Interviewer: The target is a bacterial RidA family protein: MPERKVISKAPSPALPFSKVIAYGDLVFVSGLVGRDTEGEIPHNIQGQTKQALENIRRELELAGTSLDKVLKATVFIVDMEMFGEMNAVYHSFFSADPPARSCVEVGALPDPEALLEIEVIAGR

The starting minibinder is: GAERYRREFLREFYRQGERLVAVEKNPERLREALEVAAGIYFRRFVRLARAALGPDFPISEEMVEEFFRRARRHMDELIELRLRQ

A model of the two together, with the target as the first chain:
Amino acid sequence: MPERKVISKAPSPALPFSKVIAYGDLVFVSGLVGRDTEGEIPHNIQGQTKQALENIRRELELAGTSLDKVLKATVFIVDMEMFGEMNAVYHSFFSADPPARSCVEVGALPDPEALLEIEVIAGR
Amino acid sequence: GAERYRREFLREFYRQGERLVAVEKNPERLREALEVAAGIYFRRFVRLARAALGPDFPISEEMVEEFFRRARRHMDELIELRLRQ
């Protein structure tokens, strides 16, 4: 039976989640926002979408997989009026055979500067 | 009327402003984030007002101006407090 394995922990041990979990050939990435490793976040949807997907790519690579192995993406966006601009950047990261996707508008995200948050499930 | 919804979403914007002040320390970047938030909450106000009062309910120029006047006054107050720290 495959084992559940923590690949990446949350940024702080006080936080009640893991950033990346693997179970056999499946990799689960917690929702990530468009904040870079220096803590900077662009105040526009295009920059945040790009940075969020780059963060996800990095976590997938650490887990031994890649963006082209993503099976499902869920996008949480704070304002659906930003969907077209988000979608344009999103398409640049997924070439042929893009993953299954949901996009929903939410009232708030835990990071007050976040305009979106993206979680993925990938194979490896 | 629509003034109840305007007041409600202004209050929600004020709460979001407090969250932004807690995490964004640069005054110029804080203003950027506050302006984005003001637009989001204005659009939520209009959407809810029309859902509740009818799609043809008039959102007058005066209502728009009042929303953003109050939002800007609050943003100016938050930025002023930041600059004194």
């Amino acid at each position: 039976m495959p084992e559940r394995k923590v690949i990446s922990k949350a940024p702080s041990p006080a936080l009640p989640f893991s950033k990346v979990i693997a179970y056999g050939d499946l990799v689960f990435v917690s929702g990530l926002v468009g904040r870079d490793t220096e803590g900077e976040i662009p105040h526009n949807i295009q920059g945040q979408t790009k940075q969020a997907l780059e963060n996800i790519r990095r976590e997938l690579e650490l887990a031994g997989t890649s963006l082209d192995k993503v099976l499902k993406a869920t996008v949480f966006i704070v304002d659906m009026e930003m969907f077209g601009e988000m979608n344009a950047v999103y398409h640049s990261f997924f070439s042929a055979d893009p993953p299954a996707r949901s996009c929903v508008e939410v009232g708030a995200l835990p990071d007050p500067e976040a305009l979106l948050e993206i979680e993925v499930i990938a194979g490896r | 009327g629509a003034e109840r919804y305007r007041r409600e979403f202004l209050r929600e914007f004020y709460r979001q402003g407090e969250r932004l002040v807690a995490v964004e320390k640069n005054p110029e970047r804080l203003r950027e984030a506050l302006e984005v938030a003001a637009g989001i909450y204005f659009r939520r106000f209009v959407r809810l007002a029309r859902a509740a009062l009818g799609p043809d309910f008039p959102i007058s120029e005066e209502m728009v101006e009042e929303f953003f006047r109050r939002a800007r006054r609050h943003m100016d107050e938050l930025i002023e407090l930041r600059l004194r720290q």

Designer: All structures and binding effects discussed here come from computation, not experiment.

Interviewer: Does Ile79Val compromise predicted binding relative to the starting design?

Designer: No, it roughly matches it. Binder position 79, in helix 3, makes no steady target contact with either side chain. The starting design remains the reference, the best design so far.

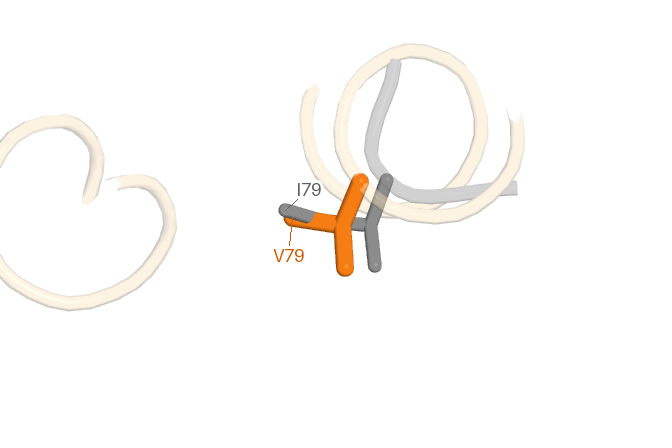
Ile79Val has no target residue close enough to draw; close-ups show old side chains in gray, new ones in orange and target residues in blue. These views use one predicted model apiece and draw its polar contacts as dashes; the text follows the consensus of the predictions, so the two can differ.

Interviewer: Give a verdict on Arg44Asn: tighter, looser or the same?

Designer: Much looser, by prediction. In helix 2, the binder's Arg44 hydrogen-bonds to the backbone of target Val78, Val106 and Gly107. Asparagine is probably too short to span those sites, and the variant has no reliable docking position.

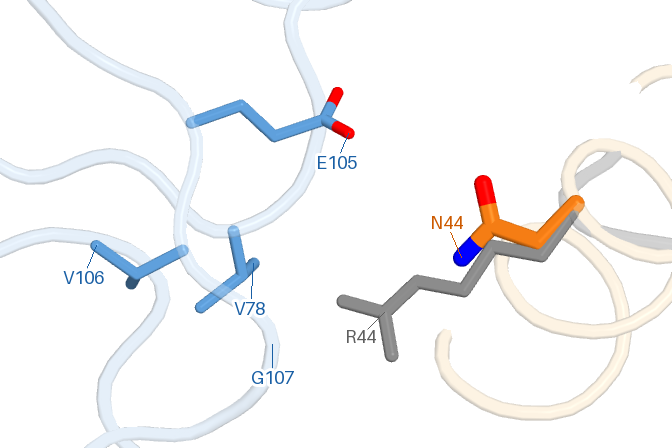
Arg44Asn, laid onto the earlier pose, with target Val78, Glu105, Val106 and Gly107.

Interviewer: What is the impact of Glu24Arg?

Designer: Predicted binding strength increases. The binder's loop residue Glu24 sits near target Glu113, negative against negative. Arginine turns that into a salt bridge, which apparently outweighs its closeness to the target's positive Arg35 and some lost contact with target His43. This becomes the reference.

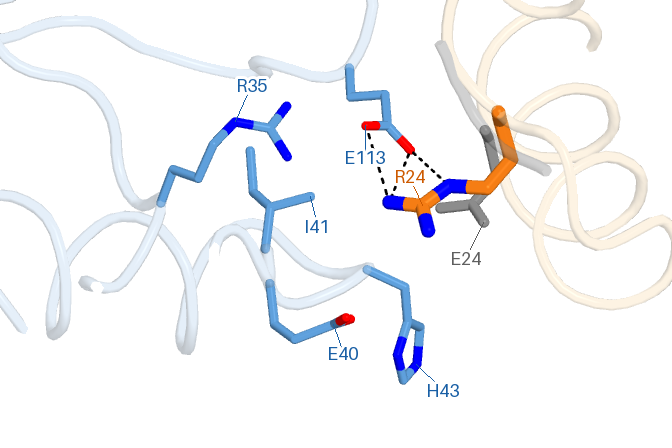
Glu24Arg with target Arg35, Glu40, Ile41, His43 and Glu113.

Interviewer: What is the net effect of Leu20Phe+Val23Ile+Arg43Ile?

Designer: A large predicted loss, with no dependable pose. In binder helix 1, Leu20 and Val23 rest against target Pro112 and Glu113, while Arg43 in helix 2 forms a salt bridge with target Asp79. Bulkier side chains may crowd the first patch, and isoleucine cannot make the bridge, but these effects can't be separated.

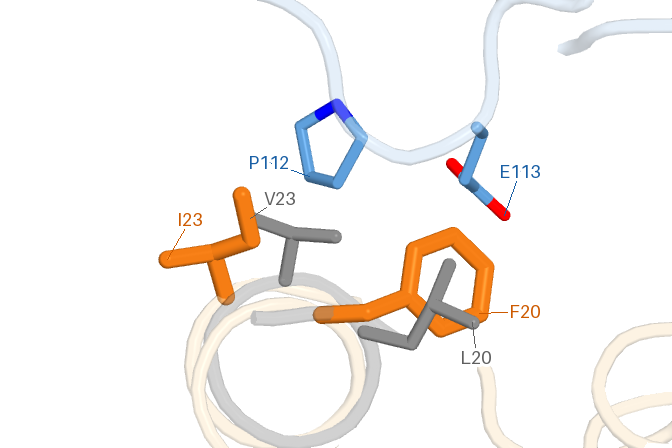
Leu20Phe+Val23Ile, laid onto the earlier pose, with target Pro112 and Glu113.

Interviewer: Can I order Leu20His+Val23Asn+Glu32Ala without worrying about losing binding?

Designer: No, binding is expected to drop sharply, and the binder's placement becomes uncertain. Polar side chains replace the hydrophobic pair against target Pro112, plausibly a poor match for its nonpolar ring. The binder's Glu32, in helix 2, only grazes target His43, though its share of the loss is unknown.

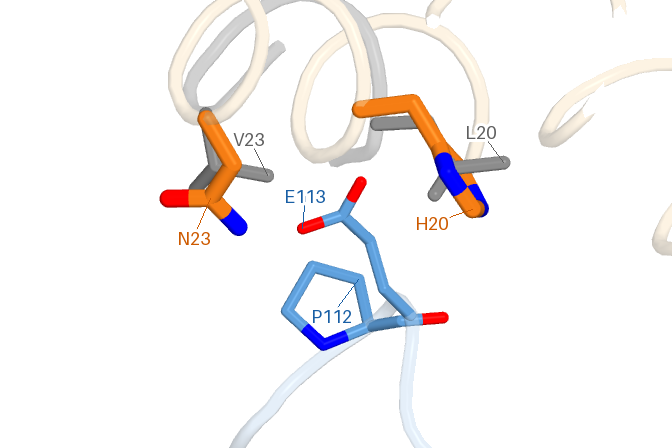
Leu20His+Val23Asn with target Pro112 and Glu113.

Interviewer: Where does Arg24His+Ile40Phe+Arg43Ile land relative to the reference?

Designer: Far below it in the predictions, without a trustworthy pose. The binder gives up the arginines that pair with target Glu113 and Asp79. It also puts a large ring where Ile40, in helix 2, fits against target Asp79 and Met82. Any of these could contribute.

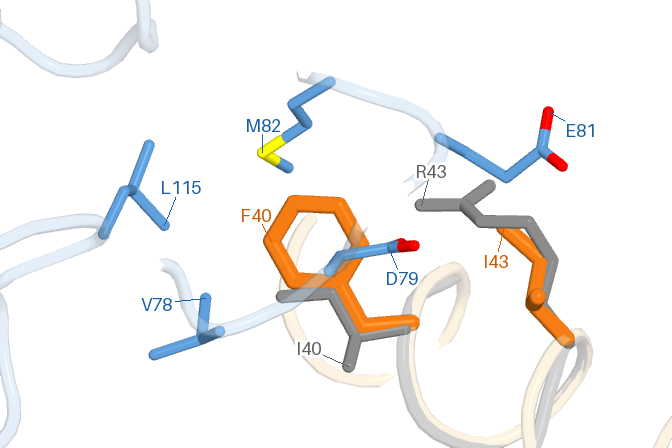
Ile40Phe+Arg43Ile, laid onto the earlier pose, with target Val78, Asp79, Glu81, Met82 and Leu115.

Interviewer: Does Gln16Asn compromise binding?

Designer: Yes, it is predicted to. Gln16, in binder helix 1, hydrogen-bonds to the backbone of target Pro112. Asparagine has the same amide on a chain one carbon shorter and merely brushes that proline, so reach seems to matter.

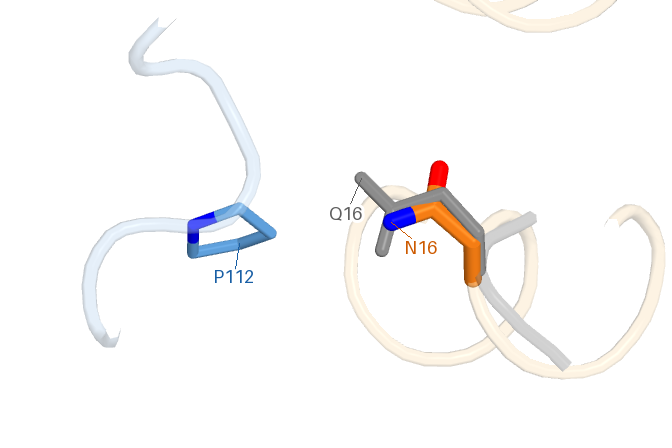
Gln16Asn with target Pro112.

Interviewer: And Arg44Tyr: tighter, looser or the same?

Designer: The prediction is much looser, with no convincing placement. Tyrosine is large, but its rigid ring and hydroxyl presumably cannot reproduce arginine's spread of hydrogen bonds to the target backbone. Like asparagine, it also lacks the positive charge.

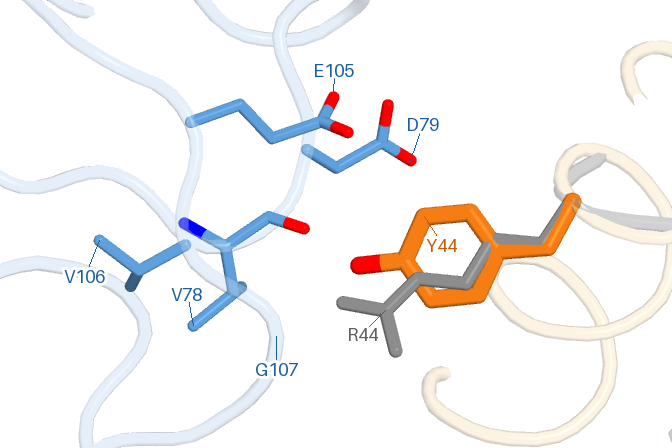
Arg44Tyr, laid onto the earlier pose, with target Val78, Asp79, Glu105, Val106 and Gly107.

Interviewer: How does Arg19Met+Leu20Met+Arg47Lys affect binding strength?

Designer: It decreases greatly in the model. In binder helix 1, Met19 still touches target Pro112 but loses arginine's hydrogen bonds to the backbone of target Leu109 and Pro110. Met20 keeps leucine's contacts, and Lys47, in helix 2, keeps the salt bridge with target Glu105. Elsewhere, binder Arg29 loses its links to target Glu40 and Ile41, while binder Val36 gains contact with target Leu115. The missing polar bonds are a plausible cause, but no mutation is isolated.

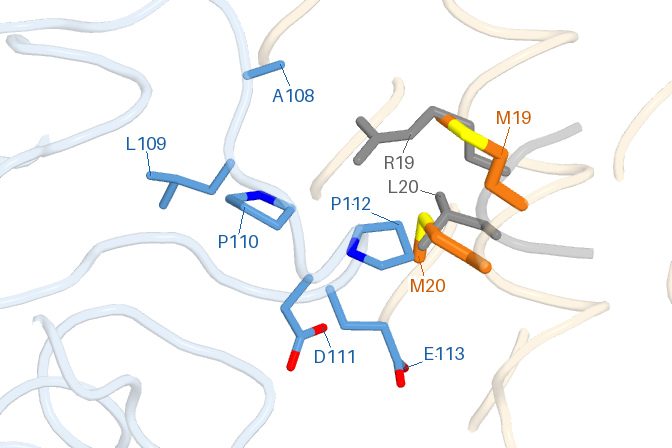
Arg19Met+Leu20Met with the target loop from Ala108 to Glu113.

Interviewer: What does Glu32Asp+Tyr41Gln+Arg44Ser do on balance?

Designer: It brings a large computed loss and leaves the pose unresolved. In binder helix 2, Glu32 and Tyr41 only skim target His43 and Gly107, respectively. Losing Arg44's backbone bonds is the likeliest explanation, given the earlier single mutations there, though the other changes may add to it.

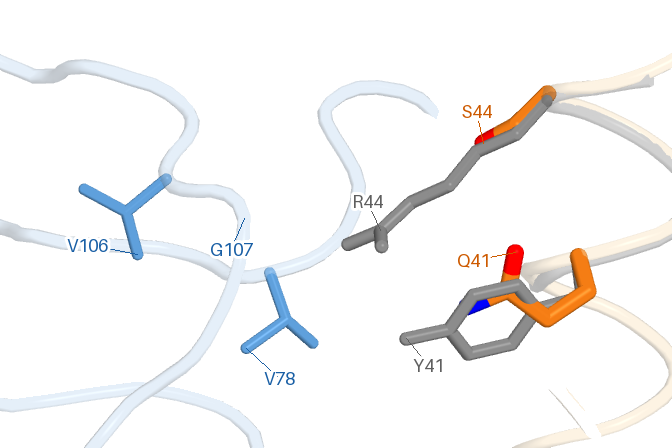
Tyr41Gln+Arg44Ser, laid onto the earlier pose, with target Val78, Val106 and Gly107.

Interviewer: Is Arg47Glu safe to order?

Designer: No, predicted binding falls steeply, and no clear docking position emerges. The binder's Arg47 pairs with Glu105 on a target strand. Reversing the charge would replace that attraction with repulsion.

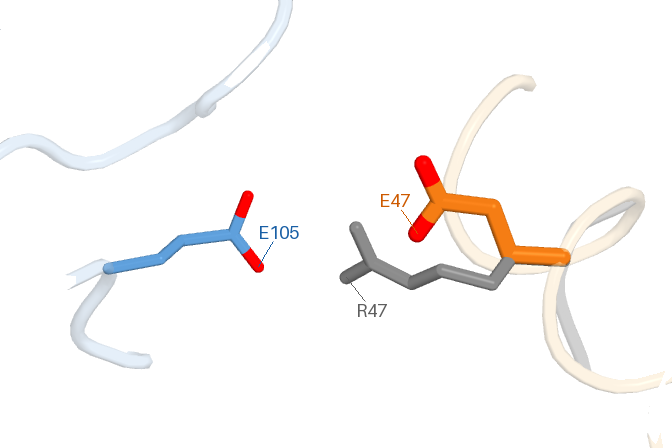
Arg47Glu, laid onto the earlier pose, with target Glu105.

Interviewer: Where does Ala33Phe land?

Designer: Above the reference in predicted binding. Ala33, in binder helix 2, has no steady target contact there, whereas phenylalanine reaches target Ile41, Pro42, His43 and Glu113. Binder Glu32 and Val36 also settle against target His43 and Leu115, respectively. Filling this space seems to outweigh the loss of Arg19's hydrogen bonds and Arg44's bond to target Val106. This is the new reference.

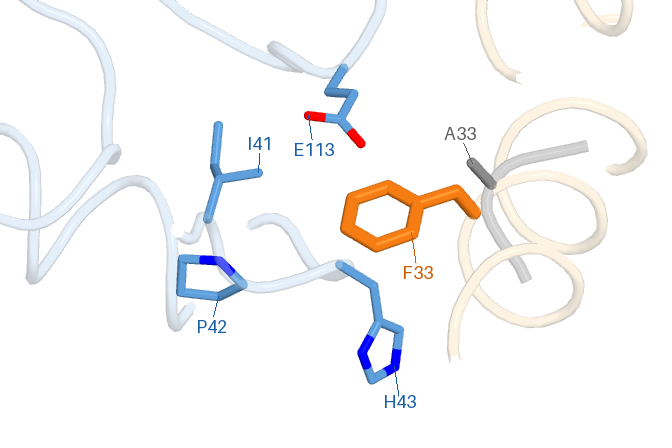
Ala33Phe with target Ile41, Pro42, His43 and Glu113.

Interviewer: Does Glu8Leu cost any binding?

Designer: No, the prediction is about level. Position 8, in binder helix 1, has no steady target contact as either a charged or a hydrophobic residue. The reference keeps glutamate.

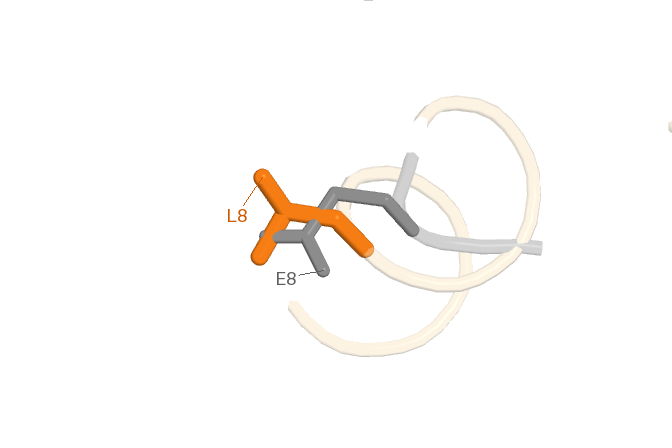
Glu8Leu, with no target residue close enough to draw.

Interviewer: Your verdict on Leu81Ile?

Designer: About the same computed binding. Neither side chain engages the target from binder helix 3. Binder Arg19 regains its hydrogen bond to target Leu109, without evident benefit, so Leu81 stays.

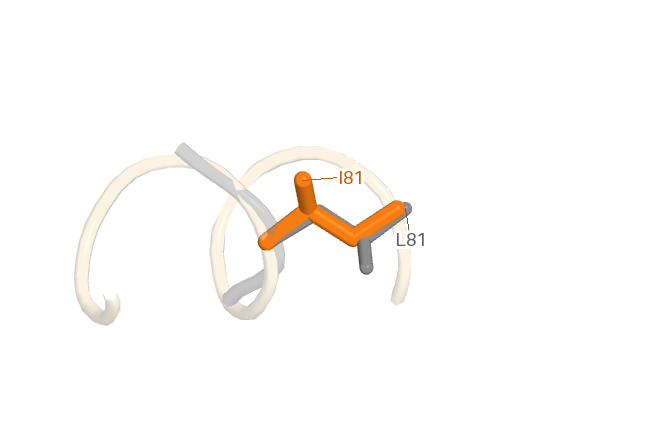
Leu81Ile, with no target residue close enough to draw.

Interviewer: What impact does Phe33Leu have?

Designer: Modelled binding strength decreases. Leucine still touches target Glu113 but misses Ile41, Pro42 and His43, and binder Val36 loses target Leu115. The backbone bonds that Arg19 and Arg44 had lost return, yet don't compensate. This spot seems to need the ring's broad surface, so Phe33 stays.

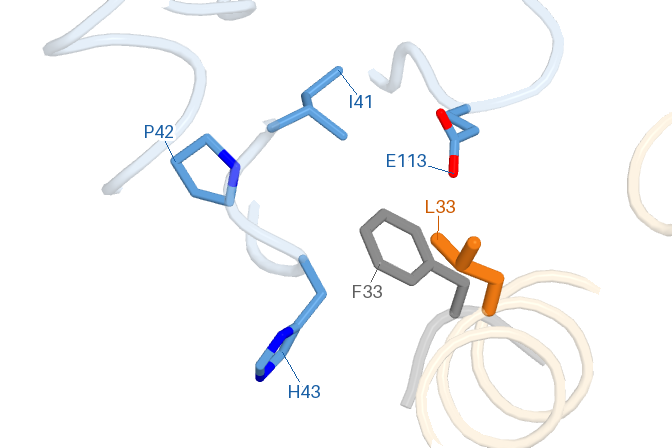
Phe33Leu with target Ile41, Pro42, His43 and Glu113.

Interviewer: What is the net effect of Arg24Gln+Gly39Glu+Leu48Ala?

Designer: A net gain in predicted binding. In the reference, binder Arg24 forms salt bridges with target Glu40 and Glu113; glutamine instead hydrogen-bonds to Glu113. Positions 39 and 48, in binder helix 2, make no steady target contact before or after. Arg19's bonds to target Leu109 and Pro110 return, as does Arg44's to Val106, now with Phe33 still in place. That recovery may explain the gain, but no single mutation can be credited. The whole set carries forward.

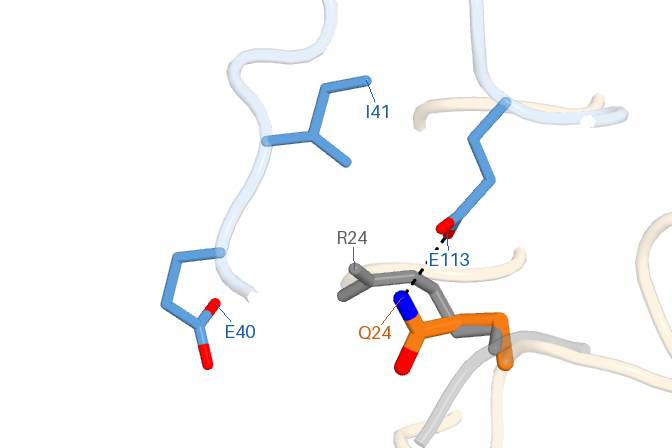
Arg24Gln with target Glu40, Ile41 and Glu113.

Interviewer: Which design is best overall?

Designer: That one, which is the start plus Glu24Gln+Ala33Phe+Gly39Glu+Leu48Ala. It is predicted to bind far better than the start, with a confidently modelled interface.

Its sequence is: GAERYRREFLREFYRQGERLVAVQKNPERLREFLEVAAEIYFRRFVRAARAALGPDFPISEEMVEEFFRRARRHMDELIELRLRQ

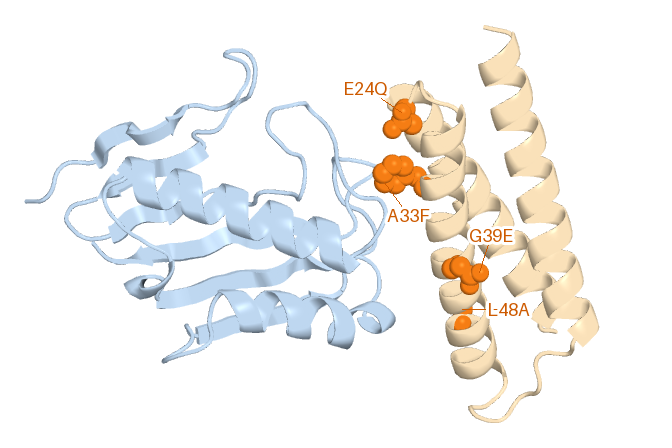
The final complex, with the target pale blue, the binder pale orange and side chains that differ from the start as orange spheres.

Interviewer: What does this target want from a binder?

Designer: The predictions favor long hydrogen-bond donors that reach the backbone of its loops. The clearest cases are binder Arg44, against target Val78, Val106 and Gly107, and binder Gln16, against target Pro112. Binder Arg19 and Arg29 make similar bonds, with less direct evidence of their value.

They also favor meeting the target's acidic residues with suitable partners: a positive charge at binder position 47 for Glu105, probably Arg43 for Asp79, and glutamine or arginine at 24 for Glu113.

For packing, they favor phenylalanine at binder position 33, against target Ile41, Pro42 and His43. Binder Leu20 and Val23 cover target Pro112, and binder Ile40 meets target Met82; these look worth keeping hydrophobic and near their present size, though they change only in combinations.

The swaps tried at binder positions 8, 79 and 81 make little predicted difference. The things to avoid are replacing Arg44, shortening Gln16, shrinking Phe33 and placing a negative charge opposite target Glu105 or Glu113.